# Shaping a nanobody against a nuclear transport factor 2 family protein

A tryptophan stood out at this binding site, set in a helix between a run of polar side chains and a hydrophobic patch. The target was a nuclear transport factor 2 family protein from Actinomycetota, possibly a single domain of it, and the binder was a 114-residue nanobody. All structures and binding effects described here, however plausible, were computed and not measured.

Target sequence: MTQTTTPIVRPDPAGRRSAGRELLETLAARDFDRVLDCLETDATMRALLPSGPAEFHGAIQIVENLRTWFGCAHEFEVLNGTFDEVGGRPHVTWRFRLHPTPWGDDAWHVIEQQAYLHDGERIASIDLLCSGFQPDGLS

Starting nanobody: QVQLQESGGGLVQAGGSLRLSCAASGSSFPFPLMGWYRQAPGKQREFVAISVDDRTYYAGSVKGRFTISRDNAKNTVYLQMNSLEPEDTAVYYCNVARGFSYYWGQGTQVTVSA

Structure prediction before any mutation:
């Protein structure tokens, strides 16, 4: 497992379309209109969140929740992002540092999420693991 | 703690209208995300309409016929459903969210007869 302090752009020289790589890139840019374009209209997400399991139905619900998690931050840094495969499933990770949190805590927080995908041309489903927002002790 | 009270469902003939309401209690802090979803028997829950701050979104199947609105002072979200079709028959669920906290209503039945 490799950790870096800068965003990594990893081109796909095989020419394979990768909705998962597009998701990573557009989410890291907080370009939520393009995040929406990565998802099938009826995509689903099952997430393990700090508050417990949650289900999201449809691309709009998925994207608007991502927007509420990351879109309100005044300062936003991409610490890491990876795209690979685990057991034949596309697997995407991202780690962000931001403030304030969605509930208004102004201290810097770090959050990592890992997404396991089913996709064709677009993403049909996401299984998401979420660290929650963890205070960054260097504030 | 947070409780959602849905109302306004019922039986209506095709072409008719219904107005759903969902009031959230137990929180003094407004929910930035409020929405309506529906589930027909044997089908997955699907998005109908979402209000996020000053933005609104609709499923293609209801756009132009349904209108979501909210009253933040009452912590309440509404769904005005016009030109109802039998395909709109479903249990309609209210959803509100803030951060990682998500709350669902118990659902209200809407039945549209031919």
């Amino acid at each position: 497992m490799t950790q870096t302090t800068t965003p990594i752009v990893r081109p796909d020289p095989a020419g394979r379309r990768s909705a998962g790589r597009e998701l990573l890139e557009t989410l890291a840019a907080r370009d939520f209109d393009r995040v929406l374009d990565c998802l099938e209209t009826d995509a689903t997400m099952r997430a393990l969140l700090p508050s417990g399991p949650a289900e999201f139905h449809g691309a709009i619900q998925i994207v608007e929740n991502l927007r509420t998690w990351f879109g309100c931050a005044h300062e936003f840094e991409v610490l890491n992002g990876t795209f690979d495969e685990v057991g034949g499933r596309p697997h995407v990770t991202w780690r962000f540092r931001l403030h304030p949190t969605p509930w208004g805590d102004d201290a810097w927080h770090v959050i990592e999420q890992q997404a396991y995908l089913h996709d064709g041309e677009r993403i049909a489903s996401i299984d998401l693991l979420c660290s929650g927002f963890q205070p960054d002790g260097l504030s | 703690q947070v409780q959602l009270q849905e109302s306004g469902g019922g039986l209506v003939q095709a072409g008719g209208s219904l107005r759903l309401s969902c009031a959230a209690s137990g929180s003094s802090f407004p929910f930035p995300l409020m929405g309506w979803y529906r589930q027909a028997p044997g089908k997955q829950r699907e998005f109908v309409a979402i209000s996020v701050d000053d933005r609104t979104y609709y499923a293609g199947s209801v756009k132009g016929r349904f209108t979501i609105s909210r009253d933040n002072a009452k912590n309440t979200v509404y769904l005005q459903m016009n030109s109802l079709e039998p395909e709109d028959t479903a249990v309609y669920y209210c959803n509100v969210a803030r951060g990682f906290s998500y709350y669902w209503g118990q659902g209200t039945q809407v039945t549209v007869s031919a």

Residues are numbered sequentially along each chain, without an antibody numbering scheme. Each variant carried one substitution in the nanobody and was compared with the current lead, the best design up to that point.

## CDR3 and the hydrophobic patch

Changing F to D at position 100 lowered predicted affinity. In CDR3, F100 had nestled among target residues L49, P50, W69, I111, C130, G132 and F133, with its backbone hydrogen-bonded to the target's S51. The aspartate variant yielded no reliable model of the complex, probably because a small, charged group is costly to bury in such oily surroundings.

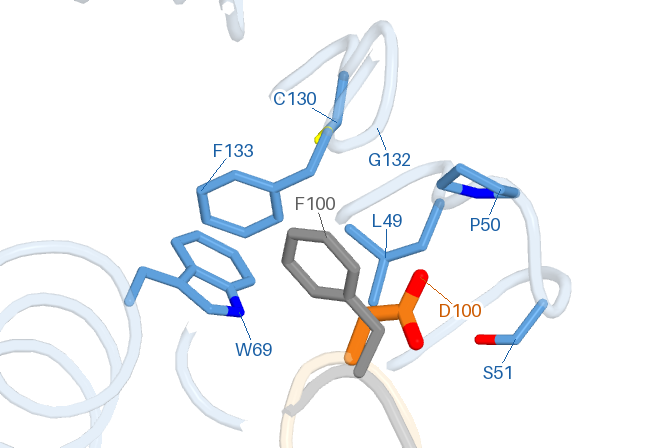
F to D at position 100 near target L49, P50, W69 and F133, with the old side chain gray, the new one orange and target residues blue. Dashes in these pictures mark polar contacts in a single prediction; the text follows the consensus of the predictions, so the two can differ.

Y to P at position 102, also in CDR3, was expected to weaken binding. The tyrosine had touched target L49, F56 and N65 and hydrogen-bonded to N65 and W69. Proline offers neither an aromatic ring nor a hydroxyl, and it constrains the backbone, any of which could explain why no dependable pose emerged.

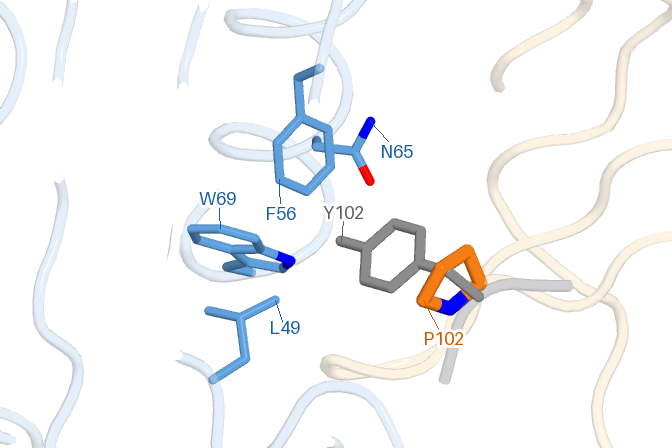
Y to P at position 102, with target L49, F56, N65 and W69.

## CDR1 beside the helix

With L to T at position 33, modelled binding improved over the starting design, and this variant became the current lead. The CDR1 leucine had rested against target E64, whereas threonine only grazed T68. Elsewhere, the binder's R55 gained a salt bridge to E64, its F100 reached target W103, and its W104 met target H57. The benefit seemed to come from this resettling more than from threonine itself.

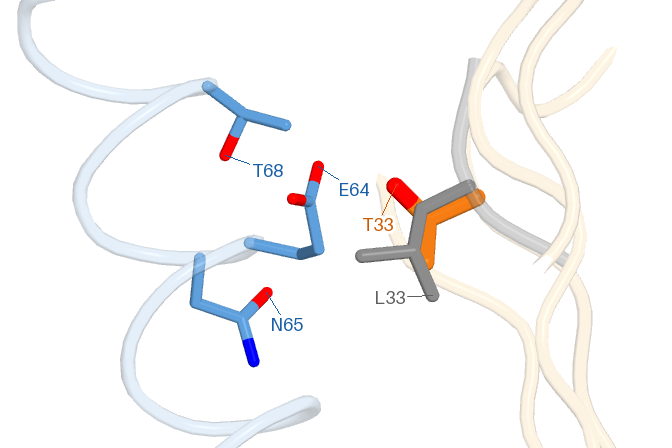
L to T at position 33, with target E64, N65 and T68.

## The tip of CDR3

Replacing G with A at position 99 sharply reduced predicted affinity. The backbone of this glycine had hydrogen-bonded to target W69, and with alanine the complex could not be modelled convincingly. The loop may have needed a backbone shape peculiar to glycine, or lacked room for even a methyl group.

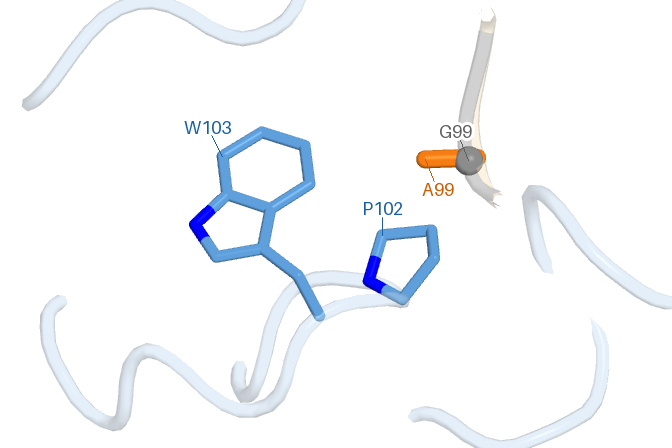
G to A at position 99, with target P102 and W103.

F to L at position 100 was expected to weaken binding greatly. The phenylalanine ring had spanned the target's patch from L49 and W69 to W103 and F133, and the leucine variant found no trustworthy pose. In this design, at least, a smaller hydrophobic side chain appeared unable to stand in for the ring.

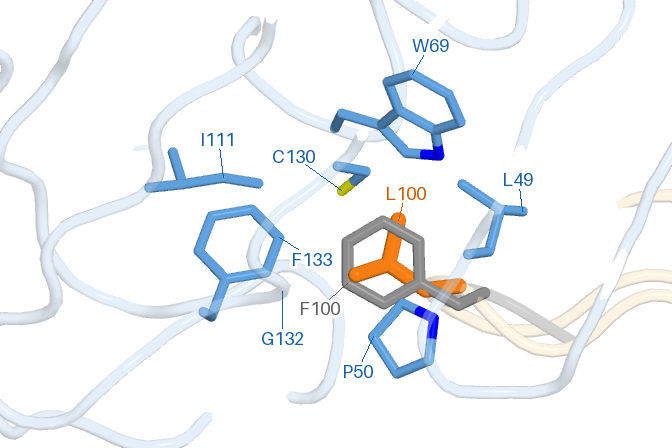
F to L at position 100, with target L49, P50, W69, I111, C130, G132 and F133.

## CDR2 opposite the target's E64

For V to A at position 52, computed binding improved over the current lead, and the alanine was carried forward along with T33. Valine had pressed against target E64, which alanine scarcely reached. Since less contact proved better, the branched valine may have been crowding the helix.

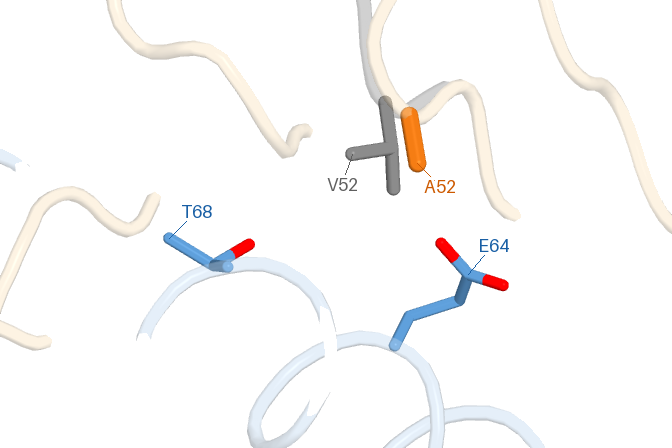
V to A at position 52, with target E64 and T68.

Substituting A to P at position 52 cut predicted affinity heavily. The light touch on target E64 gave way to a complex with no well-defined pose. Proline is compact, but it removes a backbone NH and restricts rotation, so it may have distorted CDR2.

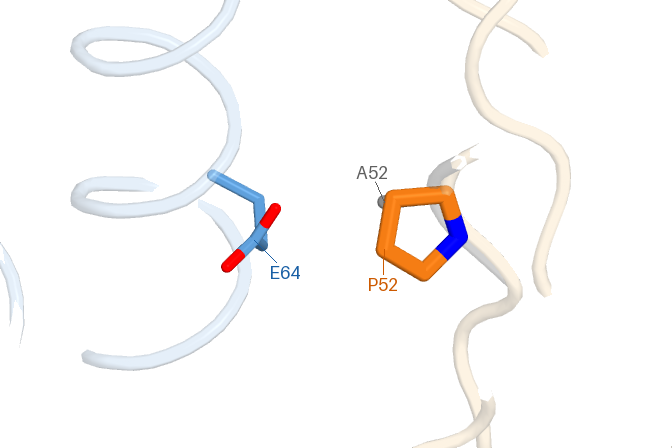
A to P at position 52 beside target E64, with the variant laid onto the earlier design's pose.

## CDR3 beside the target's W103

S to D at position 101 was expected to improve binding, and it joined T33 and A52 in the current lead. Serine had only brushed target S51. Aspartate lay against target W103 and hydrogen-bonded to it, a natural pairing of a carboxylate with an indole NH.

The neighboring binder residues adjusted too. G99 added a backbone hydrogen bond to target T68, while Y102 gave up its contact with L49 and its bond to N65, bonding instead to Q61 and the backbone of E55.

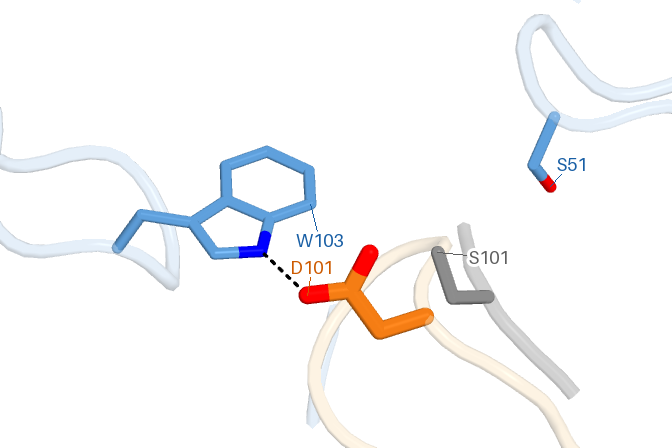
S to D at position 101, with target S51 and W103.

With G to K at position 99, modelled binding fell far below that of the current lead. Lysine kept the backbone bond to target W69, lost the one to T68, and leaned on W103. The binder's D101 lost its bond to W103, F100 left target I111, and Y102 returned to L49 and N65. Together with the alanine result, this suggested that a side chain at position 99 disturbs the seating of the loop.

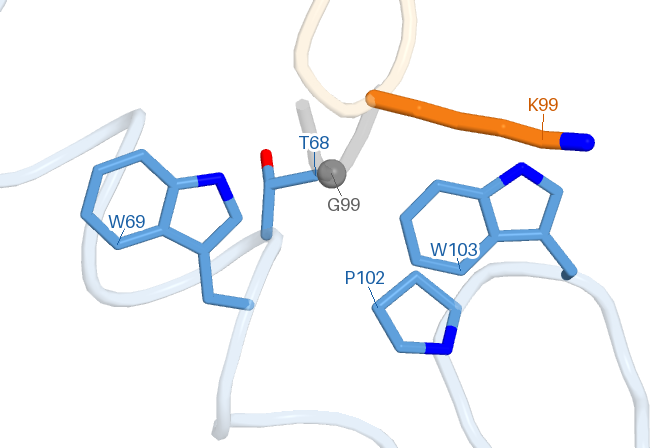
G to K at position 99, with target T68, W69, P102 and W103.

## The charged helix face and the adjoining patch

Reverting A to V at position 52 lowered predicted affinity substantially. By now alanine sat against target E64, and valine did likewise. However, the binder's I50 lost contact with target I60, R55 no longer lay against R67, and G99 lost its bond to T68. Although Y102 regained L49, N65 and W69, the branched side chain seemed to nudge the nanobody into a poorer fit.

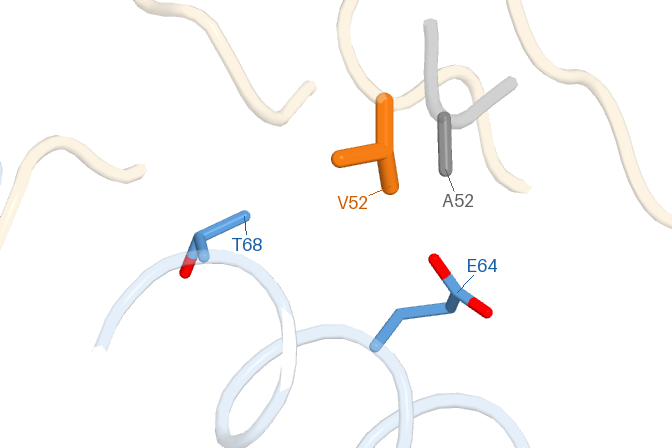
A to V at position 52, with target E64 and T68.

A to K at position 52 was expected to weaken binding severely. Lysine might have paired with target E64, which alanine had simply touched, yet no credible pose was found. Its length was probably too much for this space.

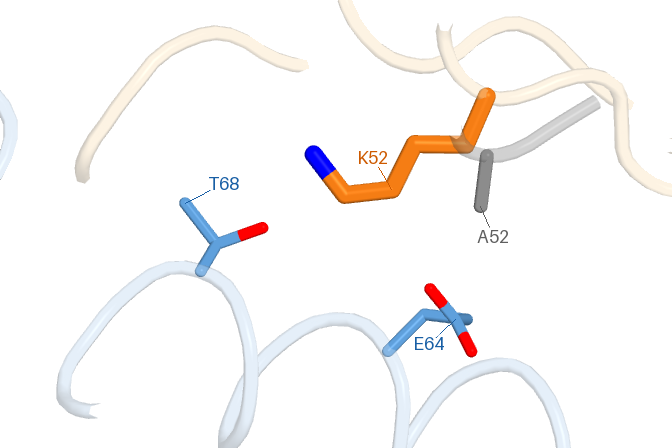
A to K at position 52, with target E64 and T68.

When F to D at position 100 was tried in the current lead, computed binding deteriorated steeply. The ring's contacts across the target's patch, including W69, W103 and F133, again gave way to an unresolved complex. The improvements elsewhere evidently could not offset a charge here.

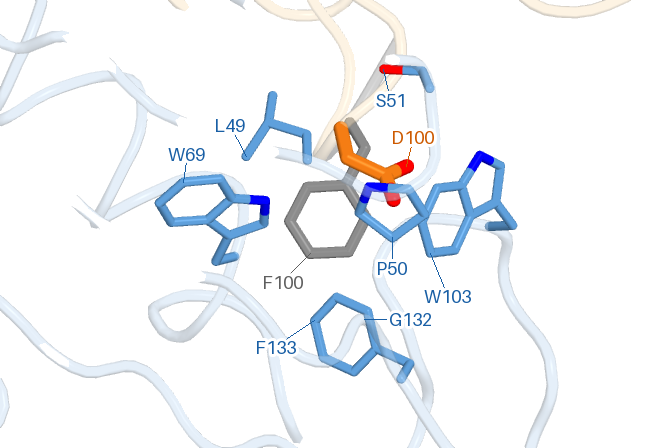
F to D at position 100, with target L49, P50, S51, W69, W103, G132 and F133.

Changing R to D at position 55, in CDR2, brought a large drop in predicted affinity. Arginine had formed a salt bridge with target E64 and lain against R67 despite their like charges. Aspartate made no lasting contact, and the bond from binder G99 to target T68 disappeared. Repulsion from E64 may have outweighed any attraction to R67.

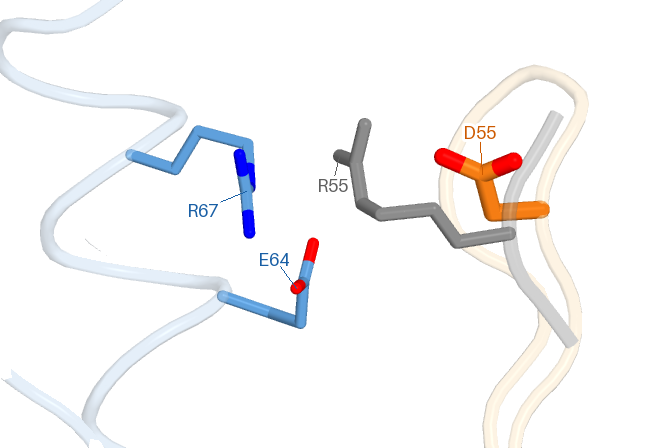
R to D at position 55, with target E64 and R67.

A to N at position 52 was expected to leave binding about as it was, so alanine stayed. Asparagine hydrogen-bonded to both the side chain and the backbone of target E64. Meanwhile the binder's I50 moved from I60 and Q61 to E64, and G99 lost its bond to T68. The new polar bonds apparently just paid for accommodating a larger residue.

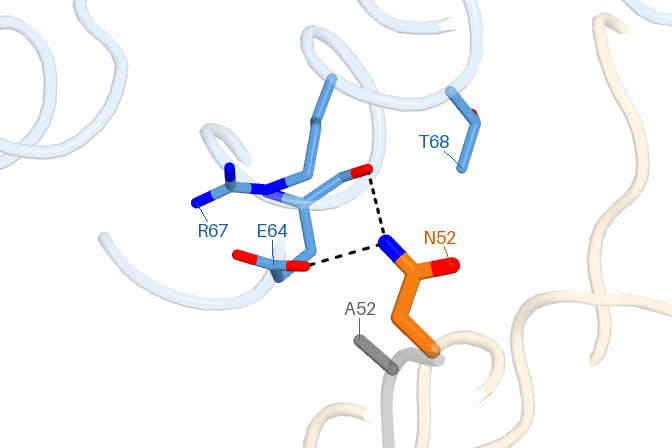
A to N at position 52, with target E64, R67 and T68.

## The surroundings of the target's T68 and W69

With T to L at position 33, modelled binding improved over the current lead, and the restored leucine was kept. Threonine had only skimmed target E64 and T68, whereas leucine fitted against E64, N65 and T68, though the binder's Y102 lost contact with N65. Leucine had originally reached only E64, so the intervening substitutions at 52 and 101 had perhaps created a pose it could fill better.

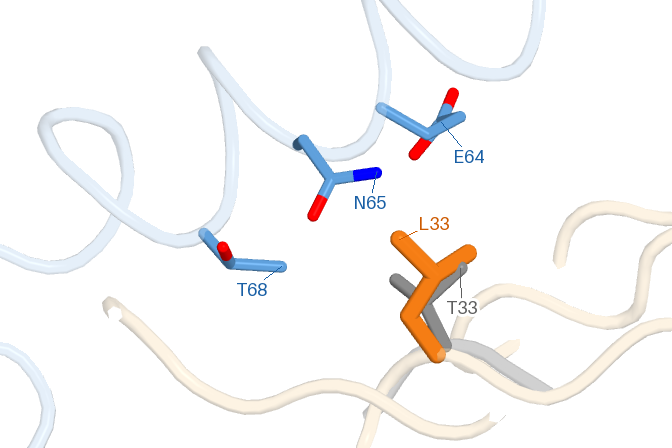
T to L at position 33, with target E64, N65 and T68.

In this background, F to L at position 100 left predicted affinity roughly unchanged, and phenylalanine was retained. Leucine touched target P50, W69, W103, C130, G132 and F133, but lost L49, I111 and the backbone bond to S51. The binder's Y102 picked up contacts with E55 and N65. This substitution had earlier been very damaging, so a better-supported interface may have made the ring less essential.

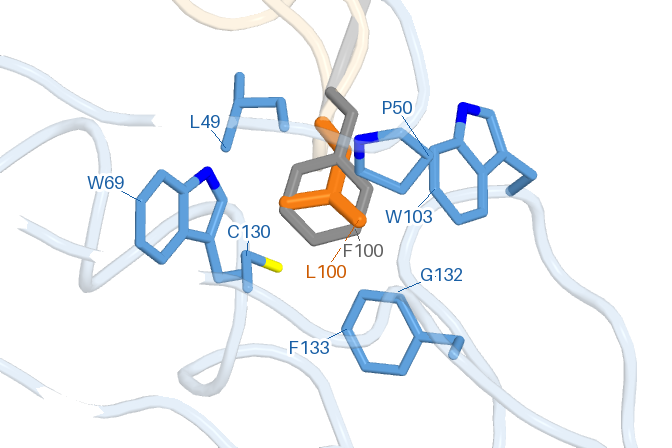
F to L at position 100, with target L49, P50, W69, W103, C130, G132 and F133.

R to I at position 55 was expected to make little difference to binding, and arginine remained. Isoleucine made no persistent contact, giving up the salt bridge to target E64, while binder I50 left I60 and G99 lost its bond to T68. These losses were tolerated, which suggested that aspartate had suffered more from its negative charge than from the missing salt bridge.

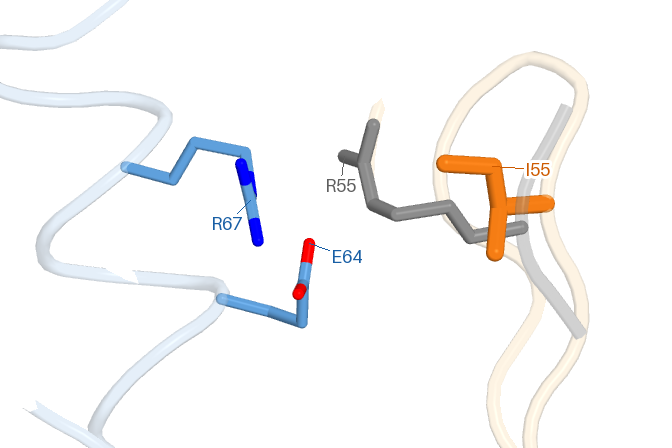
R to I at position 55, with target E64 and R67.

## The complete interface

The best design was the lead obtained by restoring L33. It differed from the start only by V to A at position 52 and S to D at position 101, yet its predicted binding was far better and its interface was modelled with confidence.

Final nanobody: QVQLQESGGGLVQAGGSLRLSCAASGSSFPFPLMGWYRQAPGKQREFVAISADDRTYYAGSVKGRFTISRDNAKNTVYLQMNSLEPEDTAVYYCNVARGFDYYWGQGTQVTVSA

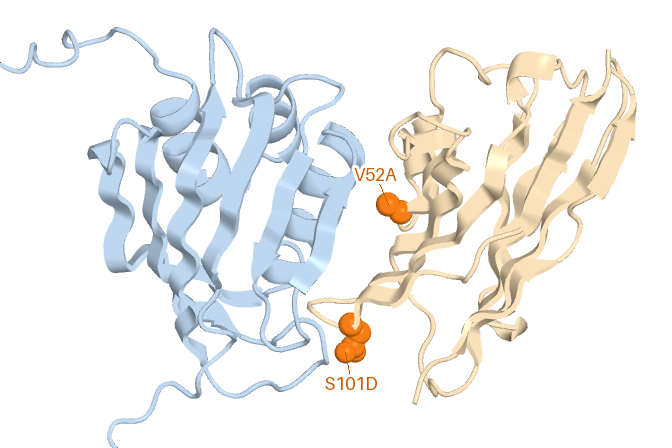
The final complex, with the target pale blue, the binder pale orange and side chains that differ from the start shown as orange spheres.

## What the target favored

In CDR3, the predictions favored glycine at 99, a large hydrophobic residue at 100 for the patch around target W69 and F133, aspartate at 101 to bond with W103, and tyrosine at 102. Phenylalanine was the dependable choice at 100, with leucine matching it only in the final background.

Along the target's helix, they favored alanine at binder position 52, with asparagine tolerated, and leucine at 33 once A52 and D101 were present. Position 55 accepted either arginine or neutral isoleucine. The binder's Y37, F47, I50, Y57 and N95 supported the modelled interface around target I60, Q61 and E64, but were never varied.

The features predicted to be worth avoiding were a side chain at 99, a negative charge at 100 or 55, proline at 52 or 102, and valine or lysine crowding position 52.